A glutamate on an exposed strand of the HigB toxin from Actinomycetes is the landmark of this binding site, with a loop of the starting nanobody gathered around it. Here we edit that nanobody step by step, comparing each variant with the working design, meaning the best one so far. Every structure and every change in binding comes from a computer prediction, and none is measured.

Target sequence: MQIEYGDEDLRRLAEDRDITSLRWERAVIAAYRKKLQIVDGAMDMRDLRAMRSVGLERIDTGSAENCYSIRLNEGYRLAFALRLEDADLVVVVLELVDVSVKGGVR

Starting nanobody: QVQLQESGGGLVQPGGSLRLSCAASGFTFSLYSMRWYRQAPGEEREFVAFIGAIGGNTNYADSVKGRFTISRDNGKNTLYLQMNSLKPEDTAVYFCVAPGSPSGGSWGQGTQVTVSS

Predicted starting complex, target first:
Amino acid sequence: MQIEYGDEDLRRLAEDRDITSLRWERAVIAAYRKKLQIVDGAMDMRDLRAMRSVGLERIDTGSAENCYSIRLNEGYRLAFALRLEDADLVVVVLELVDVSVKGGVR
Amino acid sequence: QVQLQESGGGLVQPGGSLRLSCAASGFTFSLYSMRWYRQAPGEEREFVAFIGAIGGNTNYADSVKGRFTISRDNGKNTLYLQMNSLKPEDTAVYFCVAPGSPSGGSWGQGTQVTVSS
Repeated sequence: MQIEYGDEDLRRLAEDRDITSLRWERAVIAAYRKKLQIVDGAMDMRDLRAMRSVGLERIDTGSAENCYSIRLNEGYRLAFALRLEDADLVVVVLELVDVSVKGGVR
Repeated sequence: QVQLQESGGGLVQPGGSLRLSCAASGFTFSLYSMRWYRQAPGEEREFVAFIGAIGGNTNYADSVKGRFTISRDNGKNTLYLQMNSLKPEDTAVYFCVAPGSPSGGSWGQGTQVTVSS
């Protein structure tokens, strides 16, 4: 699937393997890059849904967008929107969501 | 095409509160992270607060932590900044910013906040 970004830091991290960020630990960044490779190689959402380790979930964002999340690690999920653009499925990367128990950084 | 319109600024006493709003149009608001910046006269623009596209993450400048709260309503295409315990140092023009490349995002016109007795 094609990948677009709603966040410049997430775009930069995806496009340059040498870039780091203080917003997330290295392990989270590595998991994000790895899961993006899986999303990039998937033909459609059916491929992602078949991968139980991905932990695909639909999320309600209060908007009309079709939003989902997938597991990065124990503490983070990758949130994205799915759109159709000229018959192509496009994943728009939205956010890395901290889902750890209270006491996670906010 | 992108339009950002801030409102809710004004004159307030120290210790007071204001709520800023930013109405967004011309793009799909719910797909983008958003920021508030501020600029005092003769100073550079300063980061204030960040919120992720779905509101799962927020981040604040140290100078406003615990006093300011960023939020968004994706159903109304609106970004908010609740400012409590205002200080004279918070006096500035406040801008909402959508992400963009390369030199920064689309910026609103700004709303003036003045904290003075």

Residues are numbered sequentially along each chain, not by an antibody scheme. The glutamate is the target's Glu95, and the loop around it is CDR2, one of the binder's three recognition loops. CDR1 lies against the target's Gly6 and a patch that includes Val92 and Leu94. All edits are to the binder.

## Step 1: Position 54

If isoleucine 54 is changed to tyrosine, is the binder predicted to hold the target more firmly?

Result: No, far less firmly. Ile54 in CDR2 packs against the target's Thr61 and Glu95, and its backbone hydrogen-bonds to Glu95. With tyrosine, the prediction finds no reliable binding arrangement, perhaps because the ring is too bulky here. Ile54 stays.

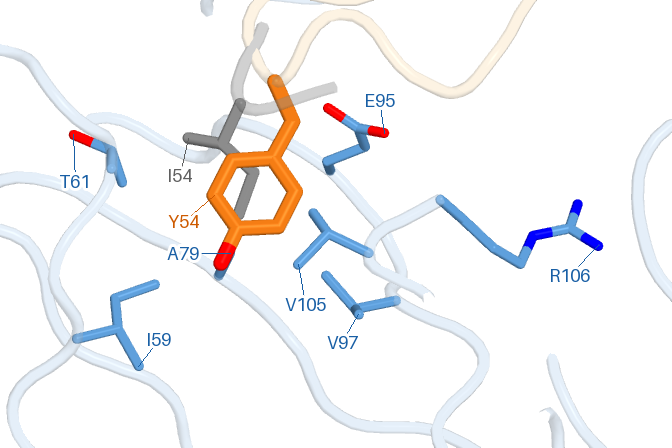
Isoleucine 54 to tyrosine near the target's Thr61 and Glu95, with the old side chain gray, the new one orange and target residues blue. Only one of the repeated predictions is pictured each time, with dashes for its possible hydrogen bonds; the discussion ignores those that don't recur across predictions.

## Step 2: Position 33

Is the serine 33 to leucine variant expected to bind more tightly than the working design?

Result: Yes, it is expected to bind more tightly. Ser33 in CDR1 forms a backbone-to-backbone hydrogen bond with the target's Gly6. Leucine keeps that bond and also rests against the target's Asp7. This added packing probably outweighs the packing that the binder's Asn57 loses on Glu95. Leu33 joins the working design.

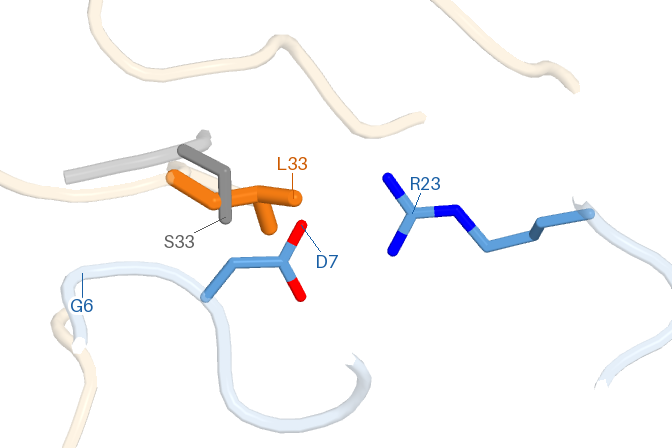
Serine 33 to leucine beside the target's Gly6, Asp7 and Arg23.

## Step 3: Positions 33 and 54

Does pairing leucine 33 to isoleucine with isoleucine 54 to leucine tighten predicted binding?

Result: No, it is about as tight as before. Ile33 reproduces leucine's contacts with the target's Gly6 and Asp7. Leu54 keeps its contacts with Glu95 but trades the target's Thr61 for Leu94. The binder's Gly55, Gly56 and Asn57 lose their backbone bonds to Glu95, and its Arg35 approaches the like-charged target Arg23. The contacts do not explain why this costs so little. Neither edit is kept.

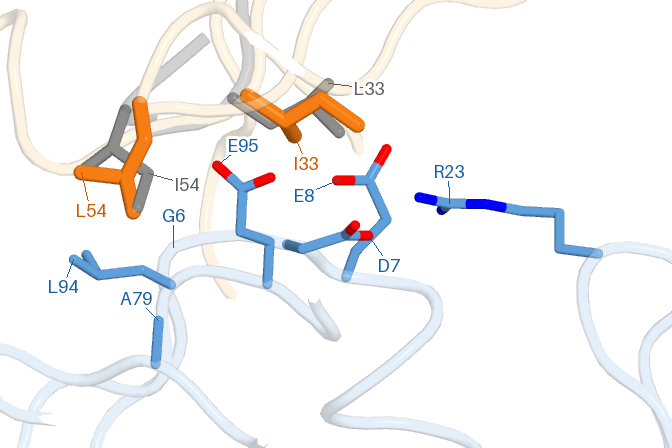
Leucine 33 to isoleucine and isoleucine 54 to leucine, with the target's Gly6, Asp7, Leu94 and Glu95.

## Step 4: Position 54

What does isoleucine 54 to asparagine do to the modelled strength of the complex?

Result: It weakens it greatly. The snug fit against the target's Thr61 and Glu95 gives way to an uncertain placement of the binder. Asparagine is close to leucine in size, so its polar amide is a likelier problem than bulk. The working design is unchanged.

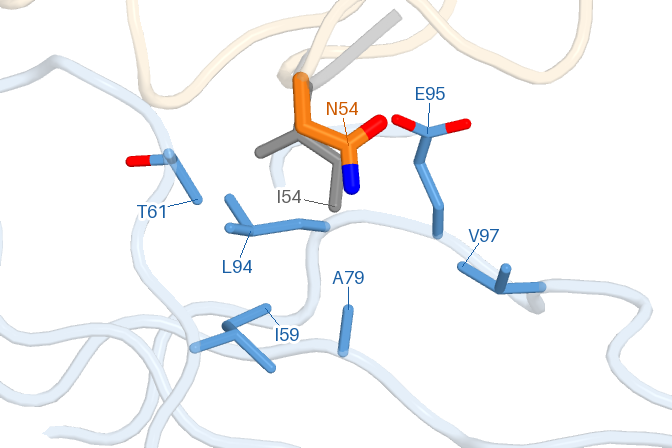
Isoleucine 54 to asparagine, overlaid on the earlier pose near the target's Ile59, Thr61 and Glu95.

## Step 5: Position 54

How is predicted binding affected by isoleucine 54 to arginine?

Result: Very negatively. Arginine could in principle pair with the target's Glu95, yet no trustworthy complex emerges. Together, the variants at 54 suggest a space suited to a medium-sized, branched hydrocarbon. Ile54 remains.

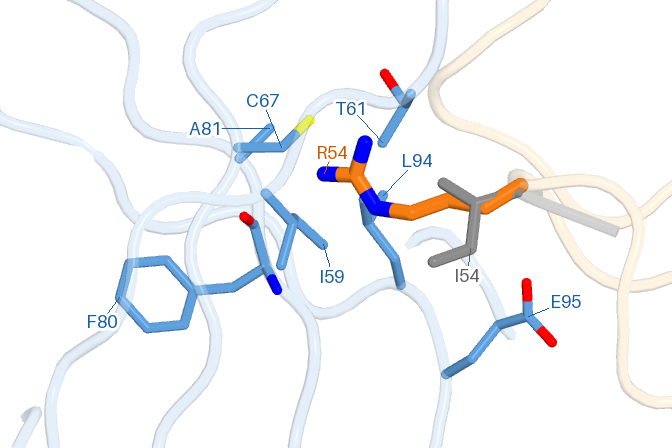
Isoleucine 54 to arginine, overlaid on the earlier pose near the target's Thr61, Leu94 and Glu95.

## Step 6: Positions 30 and 53

With serine 30 to asparagine and alanine 53 to leucine, would the modelled grip be firmer?

Result: No, much weaker. Ser30 in CDR1 only grazes the target's Ser63, Glu65 and Leu94, while Ala53 in CDR2 sits against Leu94. The variant has no dependable pose. Larger side chains may crowd this region, but neither edit can be blamed alone. Both are dropped.

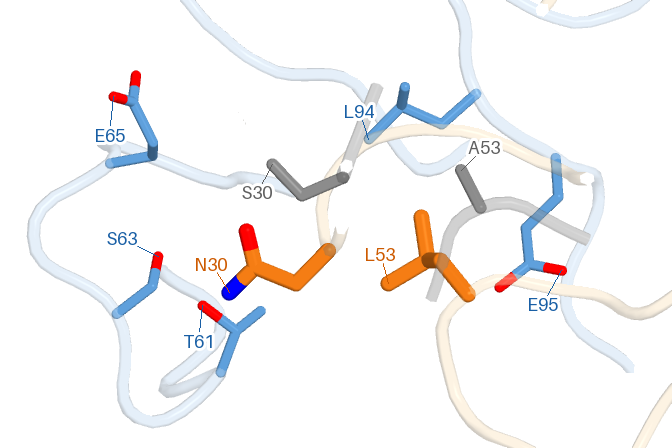
Serine 30 to asparagine and alanine 53 to leucine, with the target's Ser63, Glu65 and Leu94.

## Step 7: Position 56

Is glycine 56 to tyrosine predicted to bind the target more tightly than the working design?

Result: Yes, it is predicted to bind more tightly. Gly56 in CDR2 offers just a backbone hydrogen bond to the target's Glu95. Tyrosine preserves it and packs against the target's Val97. An aromatic ring is a good cover for a nonpolar side chain, which probably explains the gain. Tyr56 is carried forward.

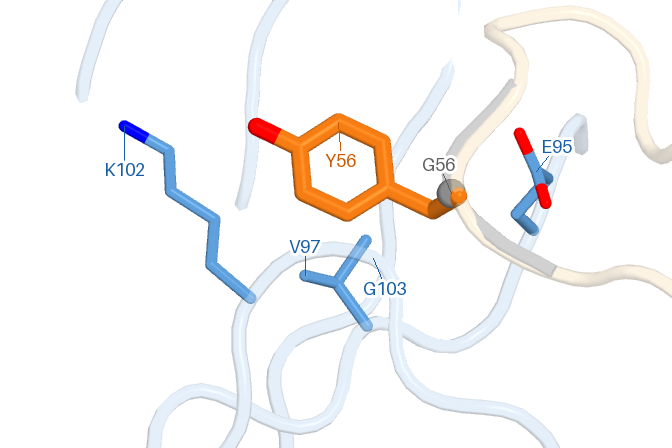
Glycine 56 to tyrosine beside the target's Glu95 and Val97.

## Step 8: Position 57

Does the asparagine 57 to threonine variant bind more tightly in the model?

Result: No, less tightly in the model. Asn57 in CDR2 hydrogen-bonds to the target's Glu95 and to the backbone of its Leu96. Threonine keeps the Glu95 bonds but misses Leu96, presumably because it is shorter. A new backbone bond from the binder's Ala53 to Glu95 apparently does not compensate. Asn57 stays.

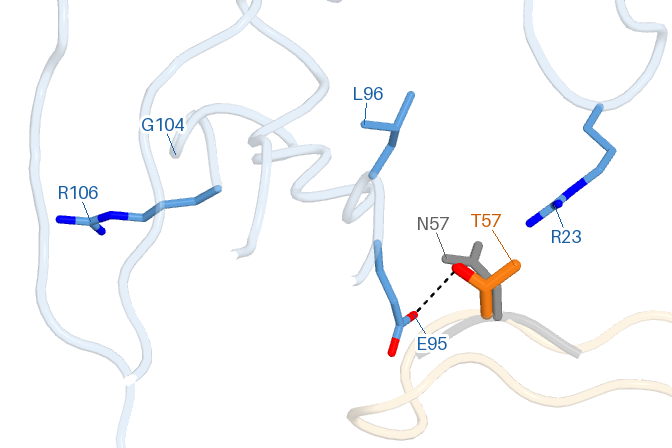
Asparagine 57 to threonine near the target's Glu95 and Leu96.

## Step 9: Positions 50 and 57

What do phenylalanine 50 to histidine and asparagine 57 to tyrosine do to the complex's computed strength?

Result: Nothing notable. Phe50 in CDR2 lies against the target's Arg23, whereas His50 makes no lasting contact. Tyr57 gives up asparagine's side-chain bonds to Glu95 and Leu96, keeps the backbone bond to Glu95, and both packs on and hydrogen-bonds to Arg23. The binder's Ala53 again bonds to Glu95. One ring may be taking over from another, balancing the losses. Neither edit is adopted.

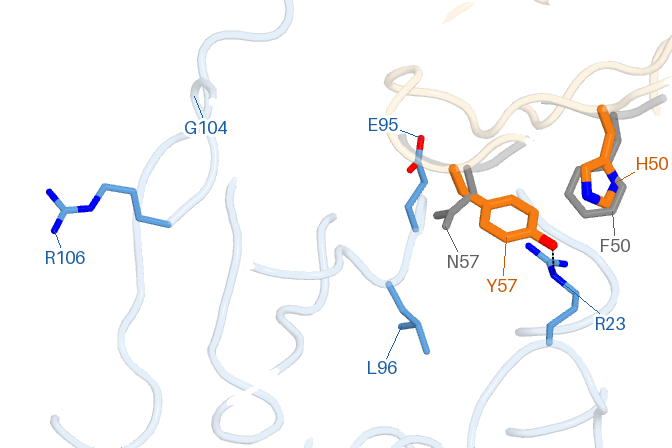
Phenylalanine 50 to histidine and asparagine 57 to tyrosine, with the target's Arg23, Glu95 and Leu96.

## Step 10: Position 33

How does leucine 33 to methionine affect expected binding?

Result: It hardly does. Methionine keeps the backbone bond to the target's Gly6 and packs on Asp7 and Glu8. In the binder's CDR3, Pro99 now touches Glu8 and Gly100 bonds to it through the backbone. These extra contacts bring no clear benefit, suggesting that leucine already supplies enough nonpolar bulk. Leu33 is retained.

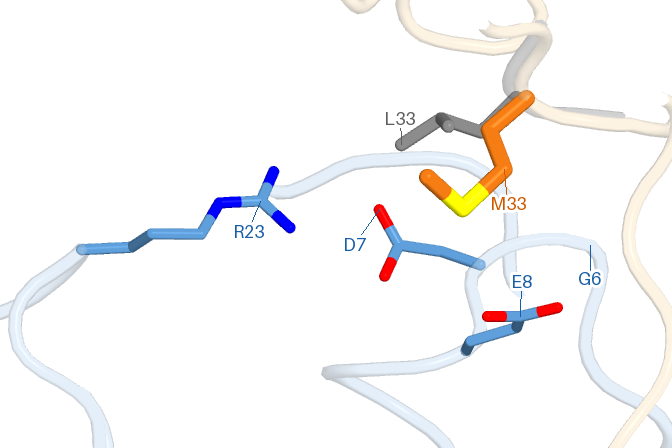
Leucine 33 to methionine beside the target's Gly6, Asp7 and Glu8.

## Step 11: Positions 28 and 52

Given threonine 28 to tryptophan and glycine 52 to tyrosine, would the binder be predicted to hold on more firmly?

Result: No, far less firmly. Thr28 in CDR1 brushes the target's Glu65 and Arg83, and Gly52 in CDR2 scarcely meets Glu95. With both rings added, the binder cannot be placed with confidence. Either could cause crowding, and losing glycine might strain the loop. Both edits are discarded.

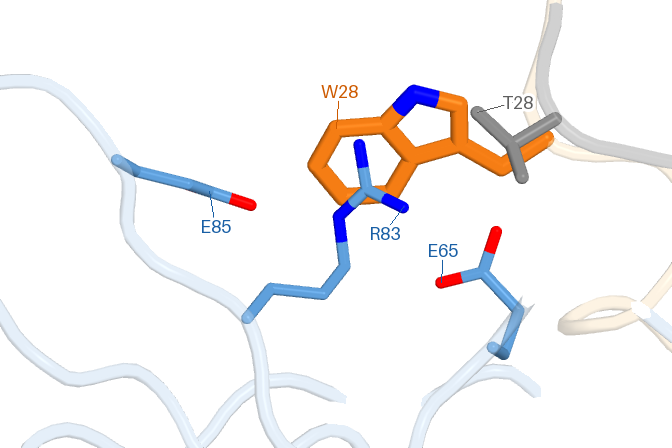
Threonine 28 to tryptophan, overlaid on the earlier pose near the target's Glu65, Arg83 and Glu85.

## Step 12: Positions 31 and 102

Is the variant with leucine 31 to isoleucine and proline 102 to leucine expected to bind more tightly than the working design?

Result: No, expected binding is essentially unchanged. Leu31 in CDR1 nestles among the target's Glu65, Arg83, Val92 and Leu94. Isoleucine loses Arg83 but keeps the rest, so the nonpolar patch stays covered. Position 102 in CDR3 makes no persistent contact as either proline or leucine. The working design stands.

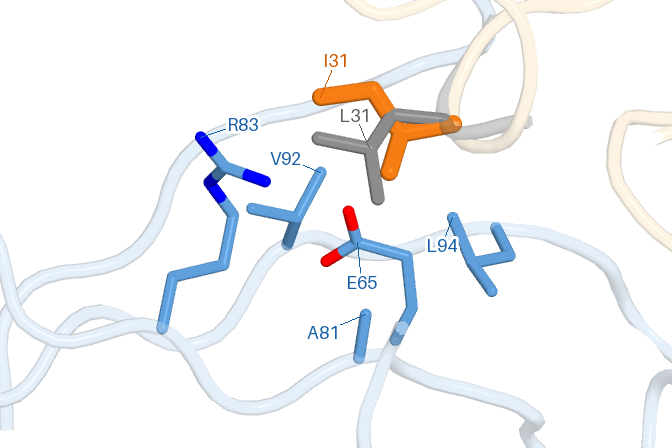
Leucine 31 to isoleucine among the target's Glu65, Arg83, Val92 and Leu94.

## Step 13: Positions 99 and 102

Do proline 99 to aspartate and proline 102 to arginine make the modelled binding tighter?

Result: Yes, far tighter in the model. Neither CDR3 proline engages the target consistently. Arg102 forms salt bridges with the target's Glu4 and Glu85. Asp99 packs on the target's Glu8 and hydrogen-bonds to its backbone, although it sits near the like-charged Asp7. The binder's Arg35 also gains a salt bridge with the target's Asp9, while coming close to Arg23.

Positive charge suits this acidic surface, and removing the prolines may let the loop adjust, but the credit belongs to the pair. Both edits enter the working design.

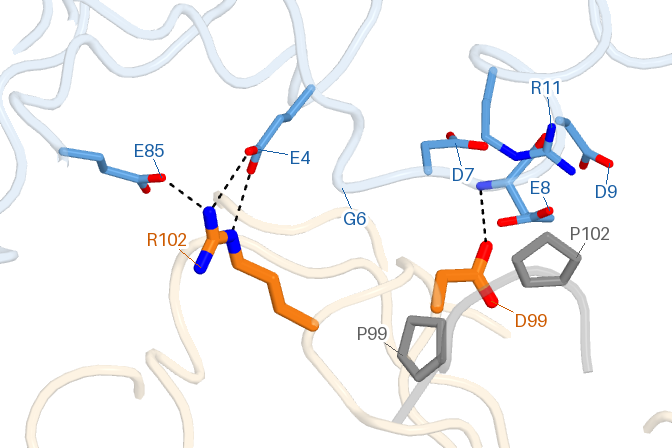
Proline 99 to aspartate and proline 102 to arginine, with the target's Glu4, Asp7, Glu8, Asp9 and Glu85.

## Step 14: Position 50

What does phenylalanine 50 to isoleucine do to the predicted strength of the complex?

Result: It weakens it. Phe50 packs against the target's Arg23, which isoleucine hardly reaches. A flat aromatic face is a good partner for arginine, and step 9 may have escaped a similar loss because Tyr57 supplied one. Phe50 stays.

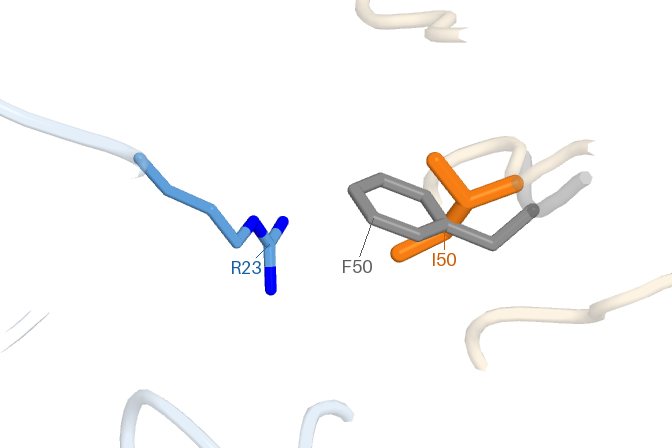
Phenylalanine 50 to isoleucine beside the target's Arg23.

## Step 15: Position 56

How is computed binding affected by tyrosine 56 to glycine?

Result: Negatively. Undoing step 7 removes the packing on the target's Val97, and the backbone bond to Glu95 fades to a glancing contact. The binder's Ala53 gains a bond to Glu95, evidently too little to make up for it. The ring appears to help with the new CDR3 as well, so Tyr56 is kept.

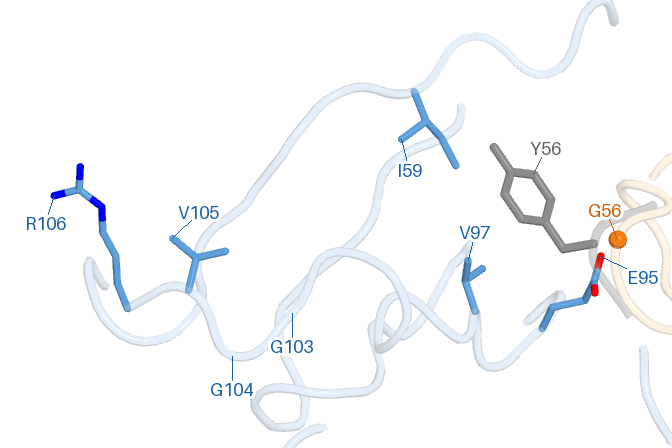
Tyrosine 56 to glycine near the target's Glu95 and Val97.

## Step 16: Positions 53 and 55

With alanine 53 to leucine and glycine 55 to alanine, is a firmer hold predicted?

Result: No, a much weaker one. Ala53 rests on the target's Leu94, and the backbone of Gly55 bonds to Glu95, but the variant yields no credible arrangement. Leucine at 53 also appears in step 6, which makes it a suspect, though it is never tested alone. The turn may also need glycine at 55. Neither edit is kept.

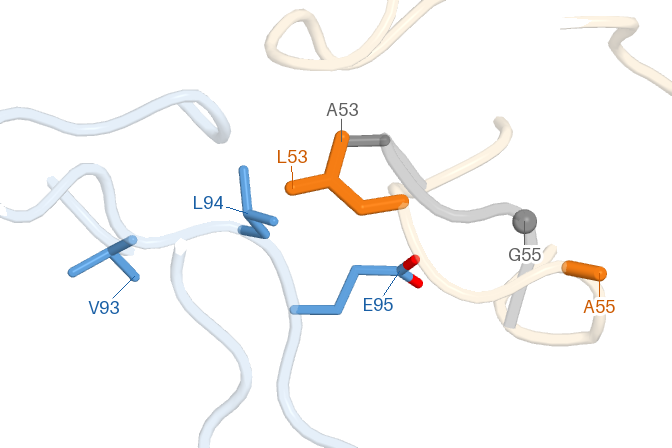
Alanine 53 to leucine and glycine 55 to alanine, overlaid on the earlier pose near the target's Leu94 and Glu95.

## What this target wants

The best design is the one from step 13. It carries serine 33 to leucine, glycine 56 to tyrosine, proline 99 to aspartate and proline 102 to arginine. It is predicted to bind far better than the start, with a confidently modelled interface.

Final nanobody: QVQLQESGGGLVQPGGSLRLSCAASGFTFSLYLMRWYRQAPGEEREFVAFIGAIGYNTNYADSVKGRFTISRDNGKNTLYLQMNSLKPEDTAVYFCVADGSRSGGSWGQGTQVTVSS

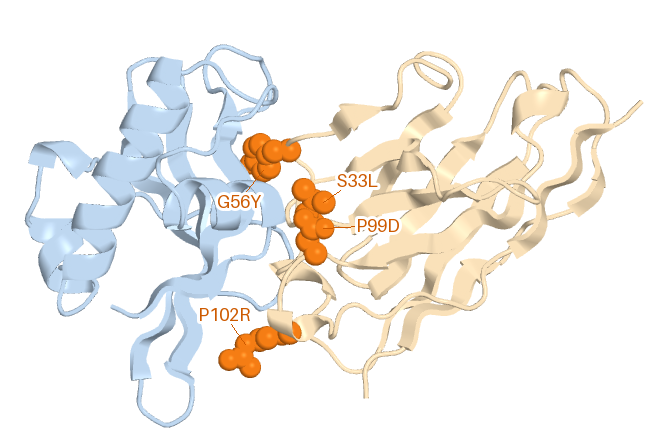
The whole final complex, with the target pale blue, the binder pale orange and side chains that differ from the start as orange spheres.

The predictions favor a CDR2 whose backbone, from 54 to 57, hydrogen-bonds to the target's Glu95. Around it, they favor isoleucine at 54, a tyrosine at 56 to cover the target's Val97, asparagine at 57 to reach the backbone of Leu96, and phenylalanine at 50 against Arg23.

In CDR1, they favor medium-sized nonpolar side chains at 31, over the target's Val92 and Leu94, and at 33, beside Gly6 and Asp7. In CDR3, they favor Asp99 and Arg102 together, with Arg102 and the binder's Arg35 meeting the target's acidic Glu4, Glu85 and Asp9.

The predictions argue against tyrosine, asparagine or arginine at 54, threonine at 57, and leaving the target's Arg23 or Val97 without a ring. They also caution against enlarging the small residues at 28, 30, 52, 53 and 55, although that evidence comes only from paired edits.